Substitutions in a minibinder against a DUF4440 protein

The target is a DUF4440 domain-containing protein from an Acidobacteriota bacterium.

Target sequence: MGASTAAMIRTARARDTGPPRNRISCLYTMAWMRSKGRPHDRNLMREDEQQIHMLFDAGDRALMAADIDALDRVFAEDYVQYDPAGQAFTKQEVLNNLRSGKTRYPVIVSTRREIRLFANFAIVHGSESDEVEAEGKRFAVRYLYMDVVCKRDGRWQIVGSQLVKPEDKEYS

Starting binder: MRFMRLRDLLRLLEENDDITIRVESVKDGDRRTLDVRVVSPNDPDVTLRFDMDSDDLDNVEVIEVDE

Predicted structure:
Amino acid sequence: MGASTAAMIRTARARDTGPPRNRISCLYTMAWMRSKGRPHDRNLMREDEQQIHMLFDAGDRALMAADIDALDRVFAEDYVQYDPAGQAFTKQEVLNNLRSGKTRYPVIVSTRREIRLFANFAIVHGSESDEVEAEGKRFAVRYLYMDVVCKRDGRWQIVGSQLVKPEDKEYS
Amino acid sequence: MRFMRLRDLLRLLEENDDITIRVESVKDGDRRTLDVRVVSPNDPDVTLRFDMDSDDLDNVEVIEVDE
């Protein structure tokens, strides 16, 4: 989960393009991902990696439902989010933007989620295809993210995020 | 500054429950990194630097910042 309500509004341009092409693509992506994960799962898959996947799935569900209490549990109290321009937002700024109701995420599809464990913290490098409703418009957004997660008191939480727009990657 | 082997850092992390993690996004020239600073009371701070554009998460820089 790398979606940010504040950063997404500032950096995304709303497009009034209607067709549900994203819905068809999302269904195909989900079917492909299920196929990849079933018959070749390693017997040695680590409990921590499984818990991190569950954390991100819960975060995606909470964001789509605008469930602030659930997101409060997903983000560490010292959570910091960096938008594509490098601006930092606190946990409360991110939650307040969603709490205001100005932004909704009716669709979130994780298209990549790569995890690297370092004992009690991990790096998650991934991408999303989202549908966002903001400022009276609904539009599709794709972005890349890198998240830092940490296990504190037996529980994984997201401690930091850097978001990247795909078009900015082409010019950097 | 002084470099630490990744294996030694992983051992430090496993041995200490009082480690604090701080995250910072850094732009270094044309490169963007996500820096993870590991702070402990008994050891120097160590920074892990992750390149946002790298496809290999095992390719990480380890930097000590308070020595």

All structures and binding outcomes here are computed, not measured.

1. Is D17→P + M52→L worth pursuing for binding? Yes, it is predicted to bind better and becomes the current lead. Binder loop position 17 stays off the target, while L52 keeps methionine's contacts with target M146 and Q162. Proline may stiffen its loop and the less flexible leucine may fit more economically, but neither is tested alone.

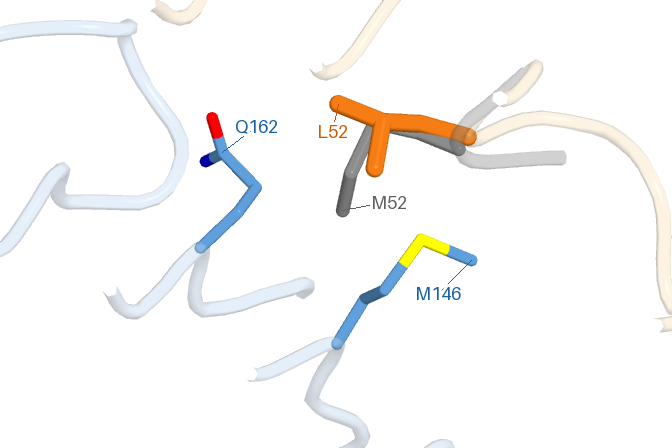
M52→L beside target M146 and Q162, with the old side chain gray, the new one orange and target residues blue. Only one of the repeated predictions is pictured each time, with dashes for its possible hydrogen bonds; the text follows the consensus of the predictions, so the two can differ.

2. Would L10→A + V36→I + N59→Q be preferred over the current lead? No, it fares far worse, with no reliable complex predicted. In the lead, helix residue L10 rests against target F118, strand residue V36 meets target F121 and V148, and N59 has no lasting contact. Shrinking one hydrophobic side chain or enlarging the other could spoil the fit.

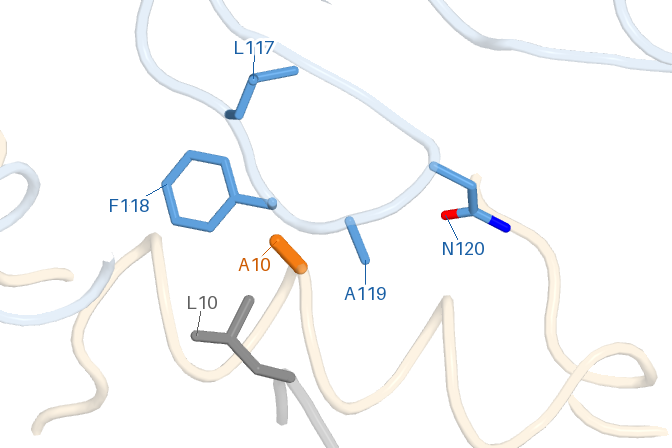
L10→A overlaid on the earlier complex, near target L117, F118, A119 and N120.

3. Is V60→F positive, negative or null for affinity? Positive, the prediction says, and the lead takes it on. Valine in this binder loop only grazes target F118, whereas phenylalanine settles against it, plausibly because the larger ring can reach its aromatic partner. As the binder repositions, its L6 moves from target F118 to W32.

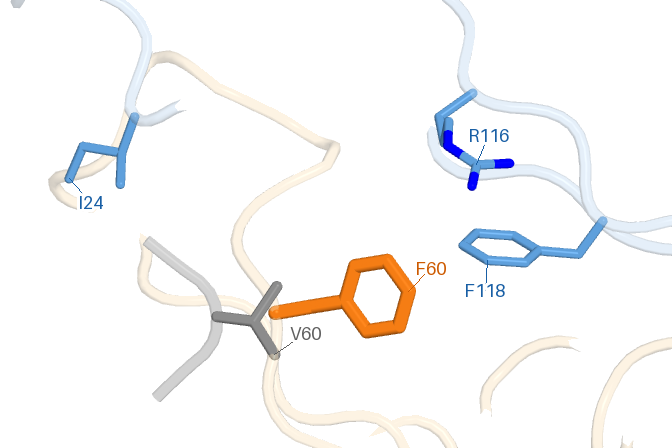
V60→F with target I24, R116 and F118.

4. Does I19→A + D53→E merit pursuing? No, predicted binding is far worse, and the model finds no convincing placement. Both are binder loop residues: in the lead, I19 has no stable target contact and D53 only brushes target K169. These contacts do not explain the loss.

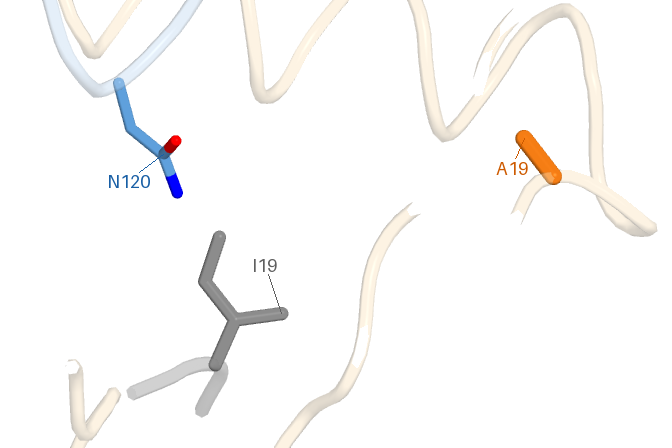
I19→A overlaid on the earlier complex, near target N120.

5. Would E24→Q engage the target better than the current lead? No, the lead is predicted to bind better. On the binder's first strand, either side chain just skims target Y82, though the variant loses the contact between binder L6 and target W32. Glutamate's negative charge may matter in a way the contacts do not show.

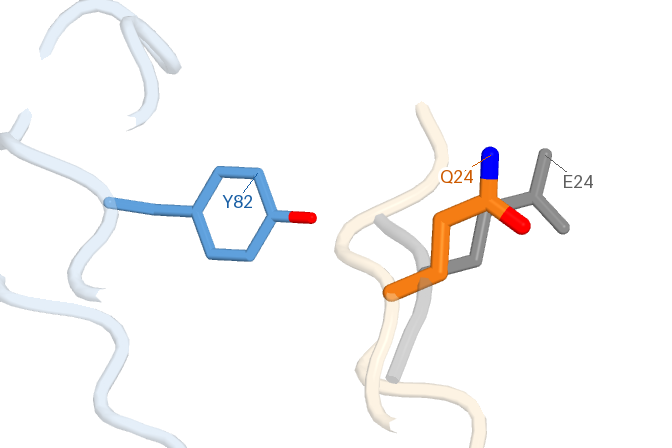
E24→Q beside target Y82.

6. How does L10→M + R32→S + L57→E rate for affinity? Strongly negative, in the prediction. Binder M10 retains leucine's contacts with target W32 and F118, but S32 loses arginine's hydrogen bond to the backbone of target A85. In the binder's loop, E57 trades leucine's packing against target E114, R116, I123 and H125 for a backbone hydrogen bond to R116. Lost packing and an acid near E114 are plausible costs.

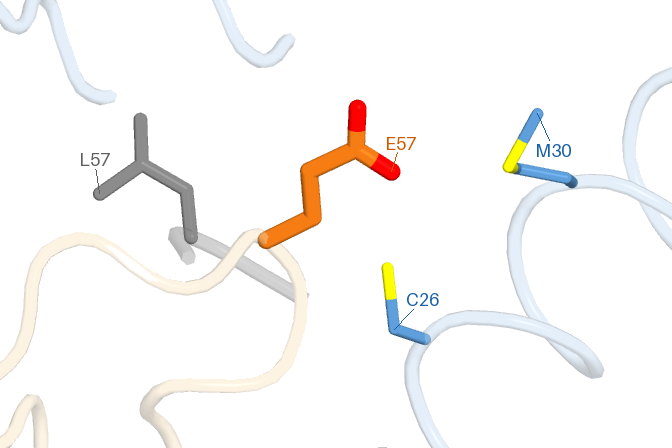
L57→E with target C26 and M30.

7. Is I21→T + V38→I + D53→E worth taking further? No, it is expected to bind worse. On the binder's strands, position 21 leaves target F121 for C150, while I38 makes fuller contact with F121 than valine did. Binder position 53 loses its faint touch on target K169. Polar threonine may suit this hydrophobic patch poorly, though the blame could be shared.

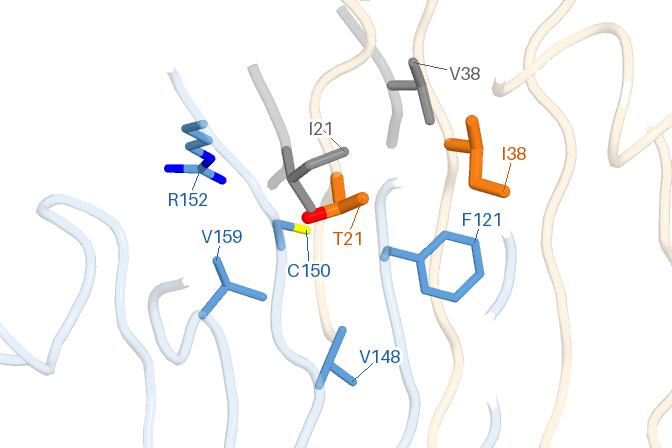
I21→T + V38→I among target F121, V148, C150, R152 and V159.

8. Would L13→P be preferred for engaging the target? No, the model favors the current lead. Leucine on the binder's helix lies against target F118 and F121; proline meets A119 and N120 instead. Giving up both aromatic partners probably hurts, and proline, lacking a backbone NH, may also distort the helix.

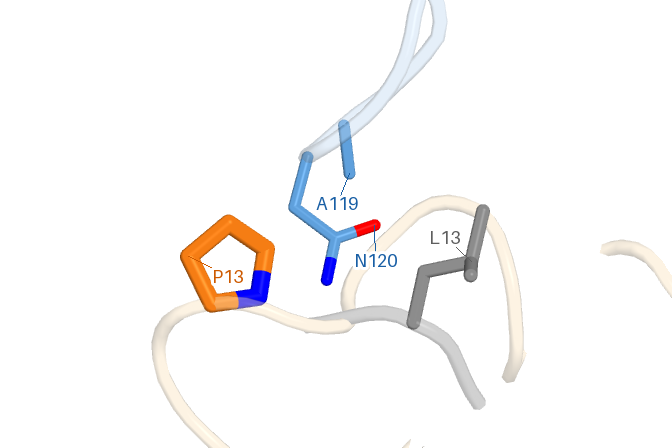
L13→P beside target A119 and N120.

9. Is E24→R positive, negative or null for affinity? Sharply negative by prediction, with no dependable binding arrangement. The binder's glutamate makes only glancing contact with target Y82, so direct packing explains little. Together with round 5, this suggests a charge effect: removing the negative charge hurts, and reversing it hurts more.

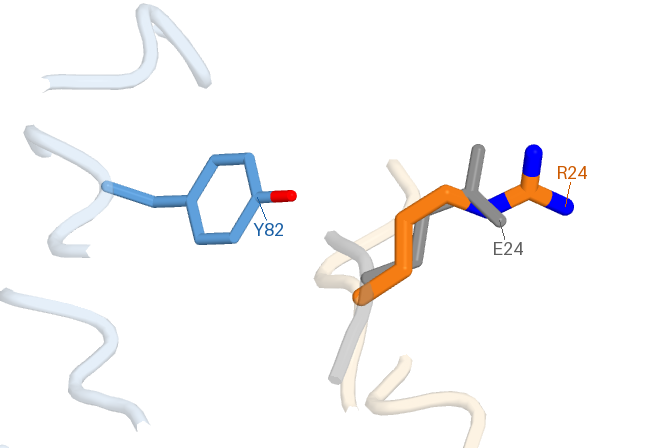
E24→R overlaid on the earlier complex, near target Y82.

10. Is L6→Q + I19→A + F60→Y worth pursuing? Yes, modelled binding improves, and this becomes the current lead. Binder helix position 6 lets go of target W32, A19 gains a backbone hydrogen bond to target N120, and Y60 keeps a ring against target F118. The smaller alanine may let its loop approach more closely. Yet it also appeared in round 4's loss, so context seems to matter, and no single substitution earns the credit.

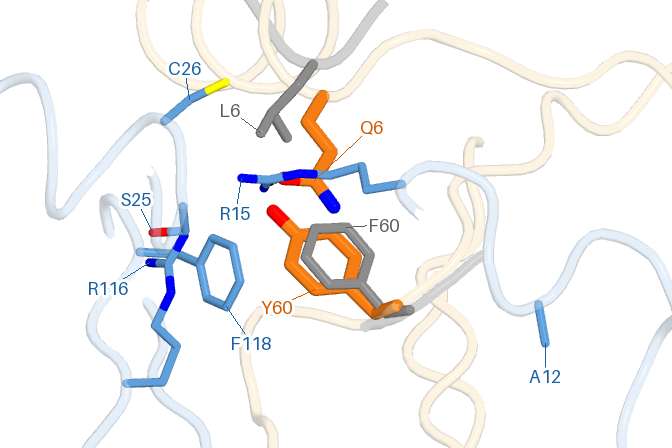
F60→Y + L6→Q with target A12, R15, S25, C26, R116 and F118.

11. Would D28→S + V65→E be preferred over the current lead? No, predicted binding is about equal. Neither binder position, one on a strand and one in the tail, holds the target before or after. Binder R32 merely moves its hydrogen bond from the backbone of target A85 to that of P84.

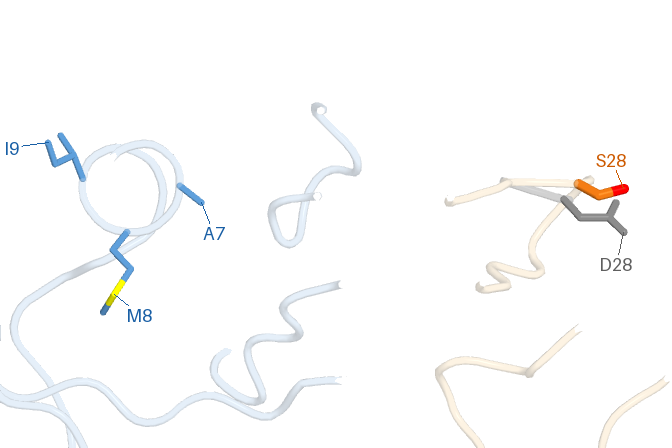
D28→S with target A7, M8 and I9.

12. How does R31→K + L52→M + Y60→V rate for affinity? Negative, according to the model. Binder position 31 stays off the interface. M52 keeps target M146 and leaves Q162 for H125, L144, Y145 and V164, while V60 still meets target F118. Binder V23, V38 and L48 each lose a contact. Undoing substitutions from rounds 1 and 3 apparently reseats the binder less favorably, despite methionine's wider reach.

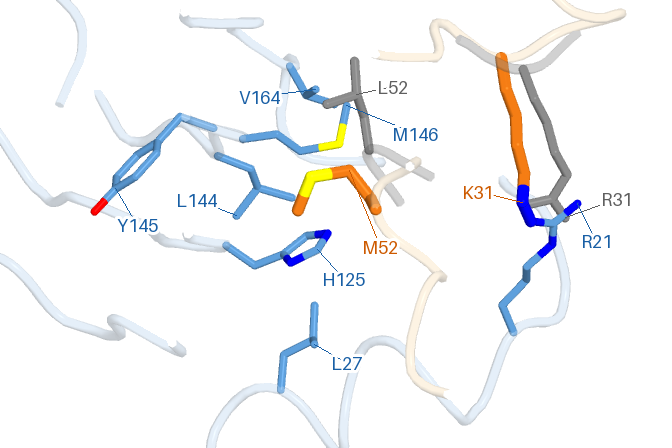
L52→M + R31→K with target R21, L27, H125, L144, Y145, M146 and V164.

13. Does Q6→L + A19→I + L52→M merit pursuing? No, it is predicted to bind far worse, with no trustworthy complex. The substitutions affect binder A19, whose backbone bonds to target N120, and L52, which contacts target M146 and Q162; Q6 has no steady partner. All three restore starting residues that once supported a complex, so the combination is probably at fault.

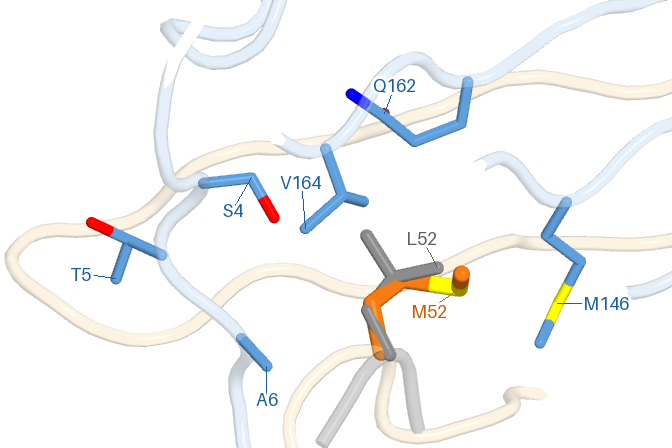
L52→M overlaid on the earlier complex, near target S4, T5, A6, M146, Q162 and V164.

14. Would R5→A + L12→I engage the target better? No, variant and lead are expected to bind about equally. Binder position 5 precedes the helix and position 12 lies within it. Neither engages the target in either form, which probably explains the tolerance.

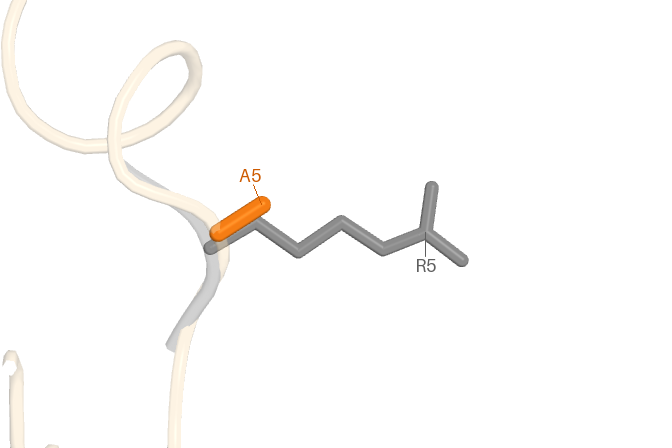
R5→A, with no target residue close enough to draw.

15. Is R22→K positive, negative or null for affinity? Null, going by the prediction. This swap on the binder's first strand preserves the positive charge, and neither side chain makes lasting contact with the target.

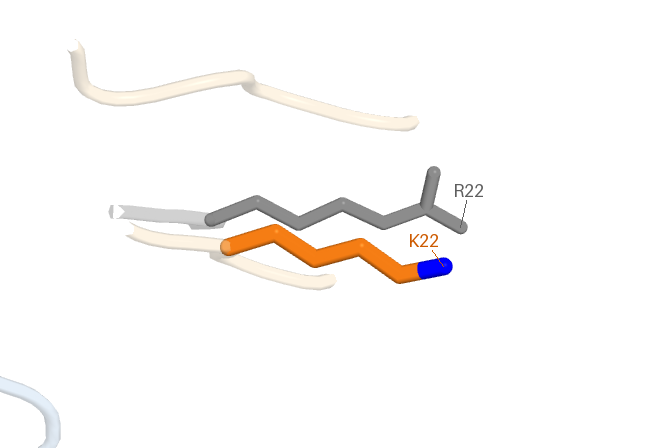
R22→K, with no target residue within drawing range.

16. Is L34→Y + L48→F worth taking further? No, computed binding is far worse. Both sit on binder strands. Y34 gains a hydrogen bond to the backbone of target M146 but loses V148, while F48 adds target I123 to F118 and F121. Nearby, binder F50 is drawn off target F118. The two rings may crowd a surface that leucines already fit.

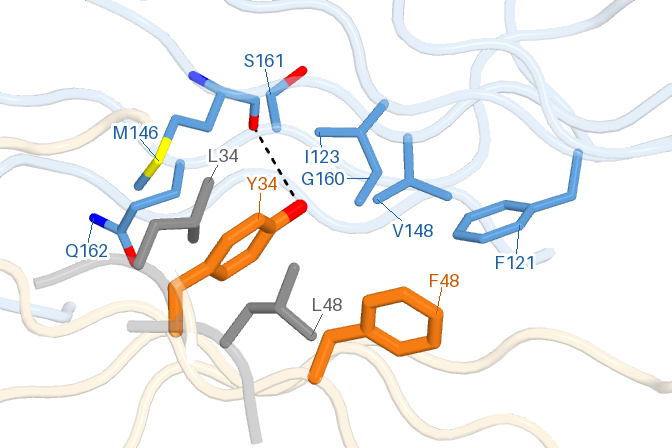
L34→Y + L48→F among target F121, I123, M146, V148, G160, S161 and Q162.

17. Would R5→A alone be preferred over the current lead? No, neither is predicted to bind appreciably better. Arginine and alanine both stay clear of the target here, supporting round 14's suggestion that this binder side chain is dispensable.

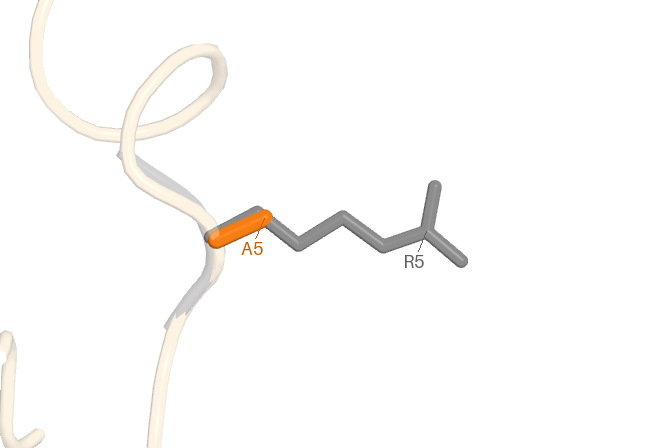
R5→A alone, with no target residue near enough to show.

18. How does T20→E + L57→P rate for affinity? Essentially null in the model, so the lead stays. Binder strand position 20 remains off the interface. Loop residue P57 keeps target E114 and H125 but loses R116, while binder D55 gains a backbone hydrogen bond to target R112. Unlike glutamate in round 6, proline may preserve enough nonpolar contact.

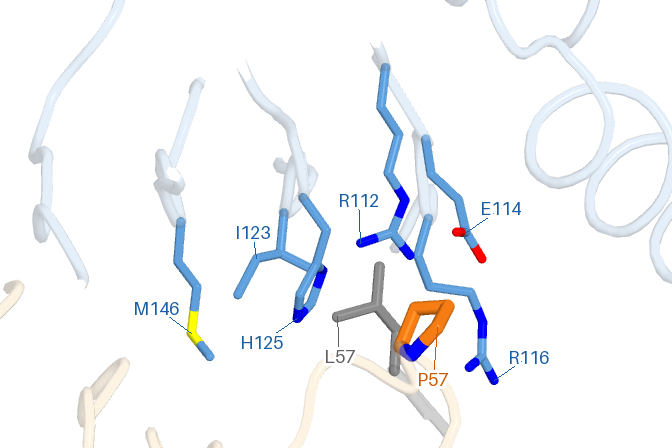
T20→E's partner substitution, L57→P, with target R112, E114, R116, I123, H125 and M146.

The best design overall comes from round 10 and is predicted to bind far better than the starting binder. It carries L6→Q + D17→P + I19→A + M52→L + V60→Y.

Final binder: MRFMRQRDLLRLLEENPDATIRVESVKDGDRRTLDVRVVSPNDPDVTLRFDLDSDDLDNYEVIEVDE

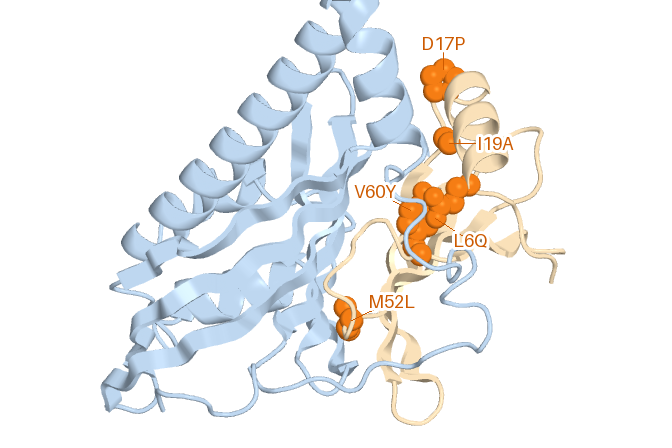
The final complex, with the target pale blue, the binder pale orange and side chains that differ from the start as orange spheres.

The predictions favor hydrophobic coverage of target F118 and F121, supplied by binder L13, I21, V36, V38, L48, F50 and an aromatic ring at position 60. Binder V23, L34 and L52 extend that coverage across target M146, V148, V159 and Q162, where medium-sized aliphatic side chains appear to suit. Binder position 57 seems to want a nonpolar residue against target E114 and H125.

Polar contacts complete the modelled interface: the binder's A19 backbone bonds to target N120, its S25 to target Q162 and its R32 to the backbone of target A85, while its D58 forms a salt bridge with target R116. Glutamate is also favored at binder position 24, despite its scant contact.

The predictions argue against proline at binder position 13 and glutamine or arginine at 24. Less certainly, because they came in combinations, they discourage paired aromatics at 34 and 48, replacing L10, threonine at 21, glutamate at 57 and a return to methionine at 52.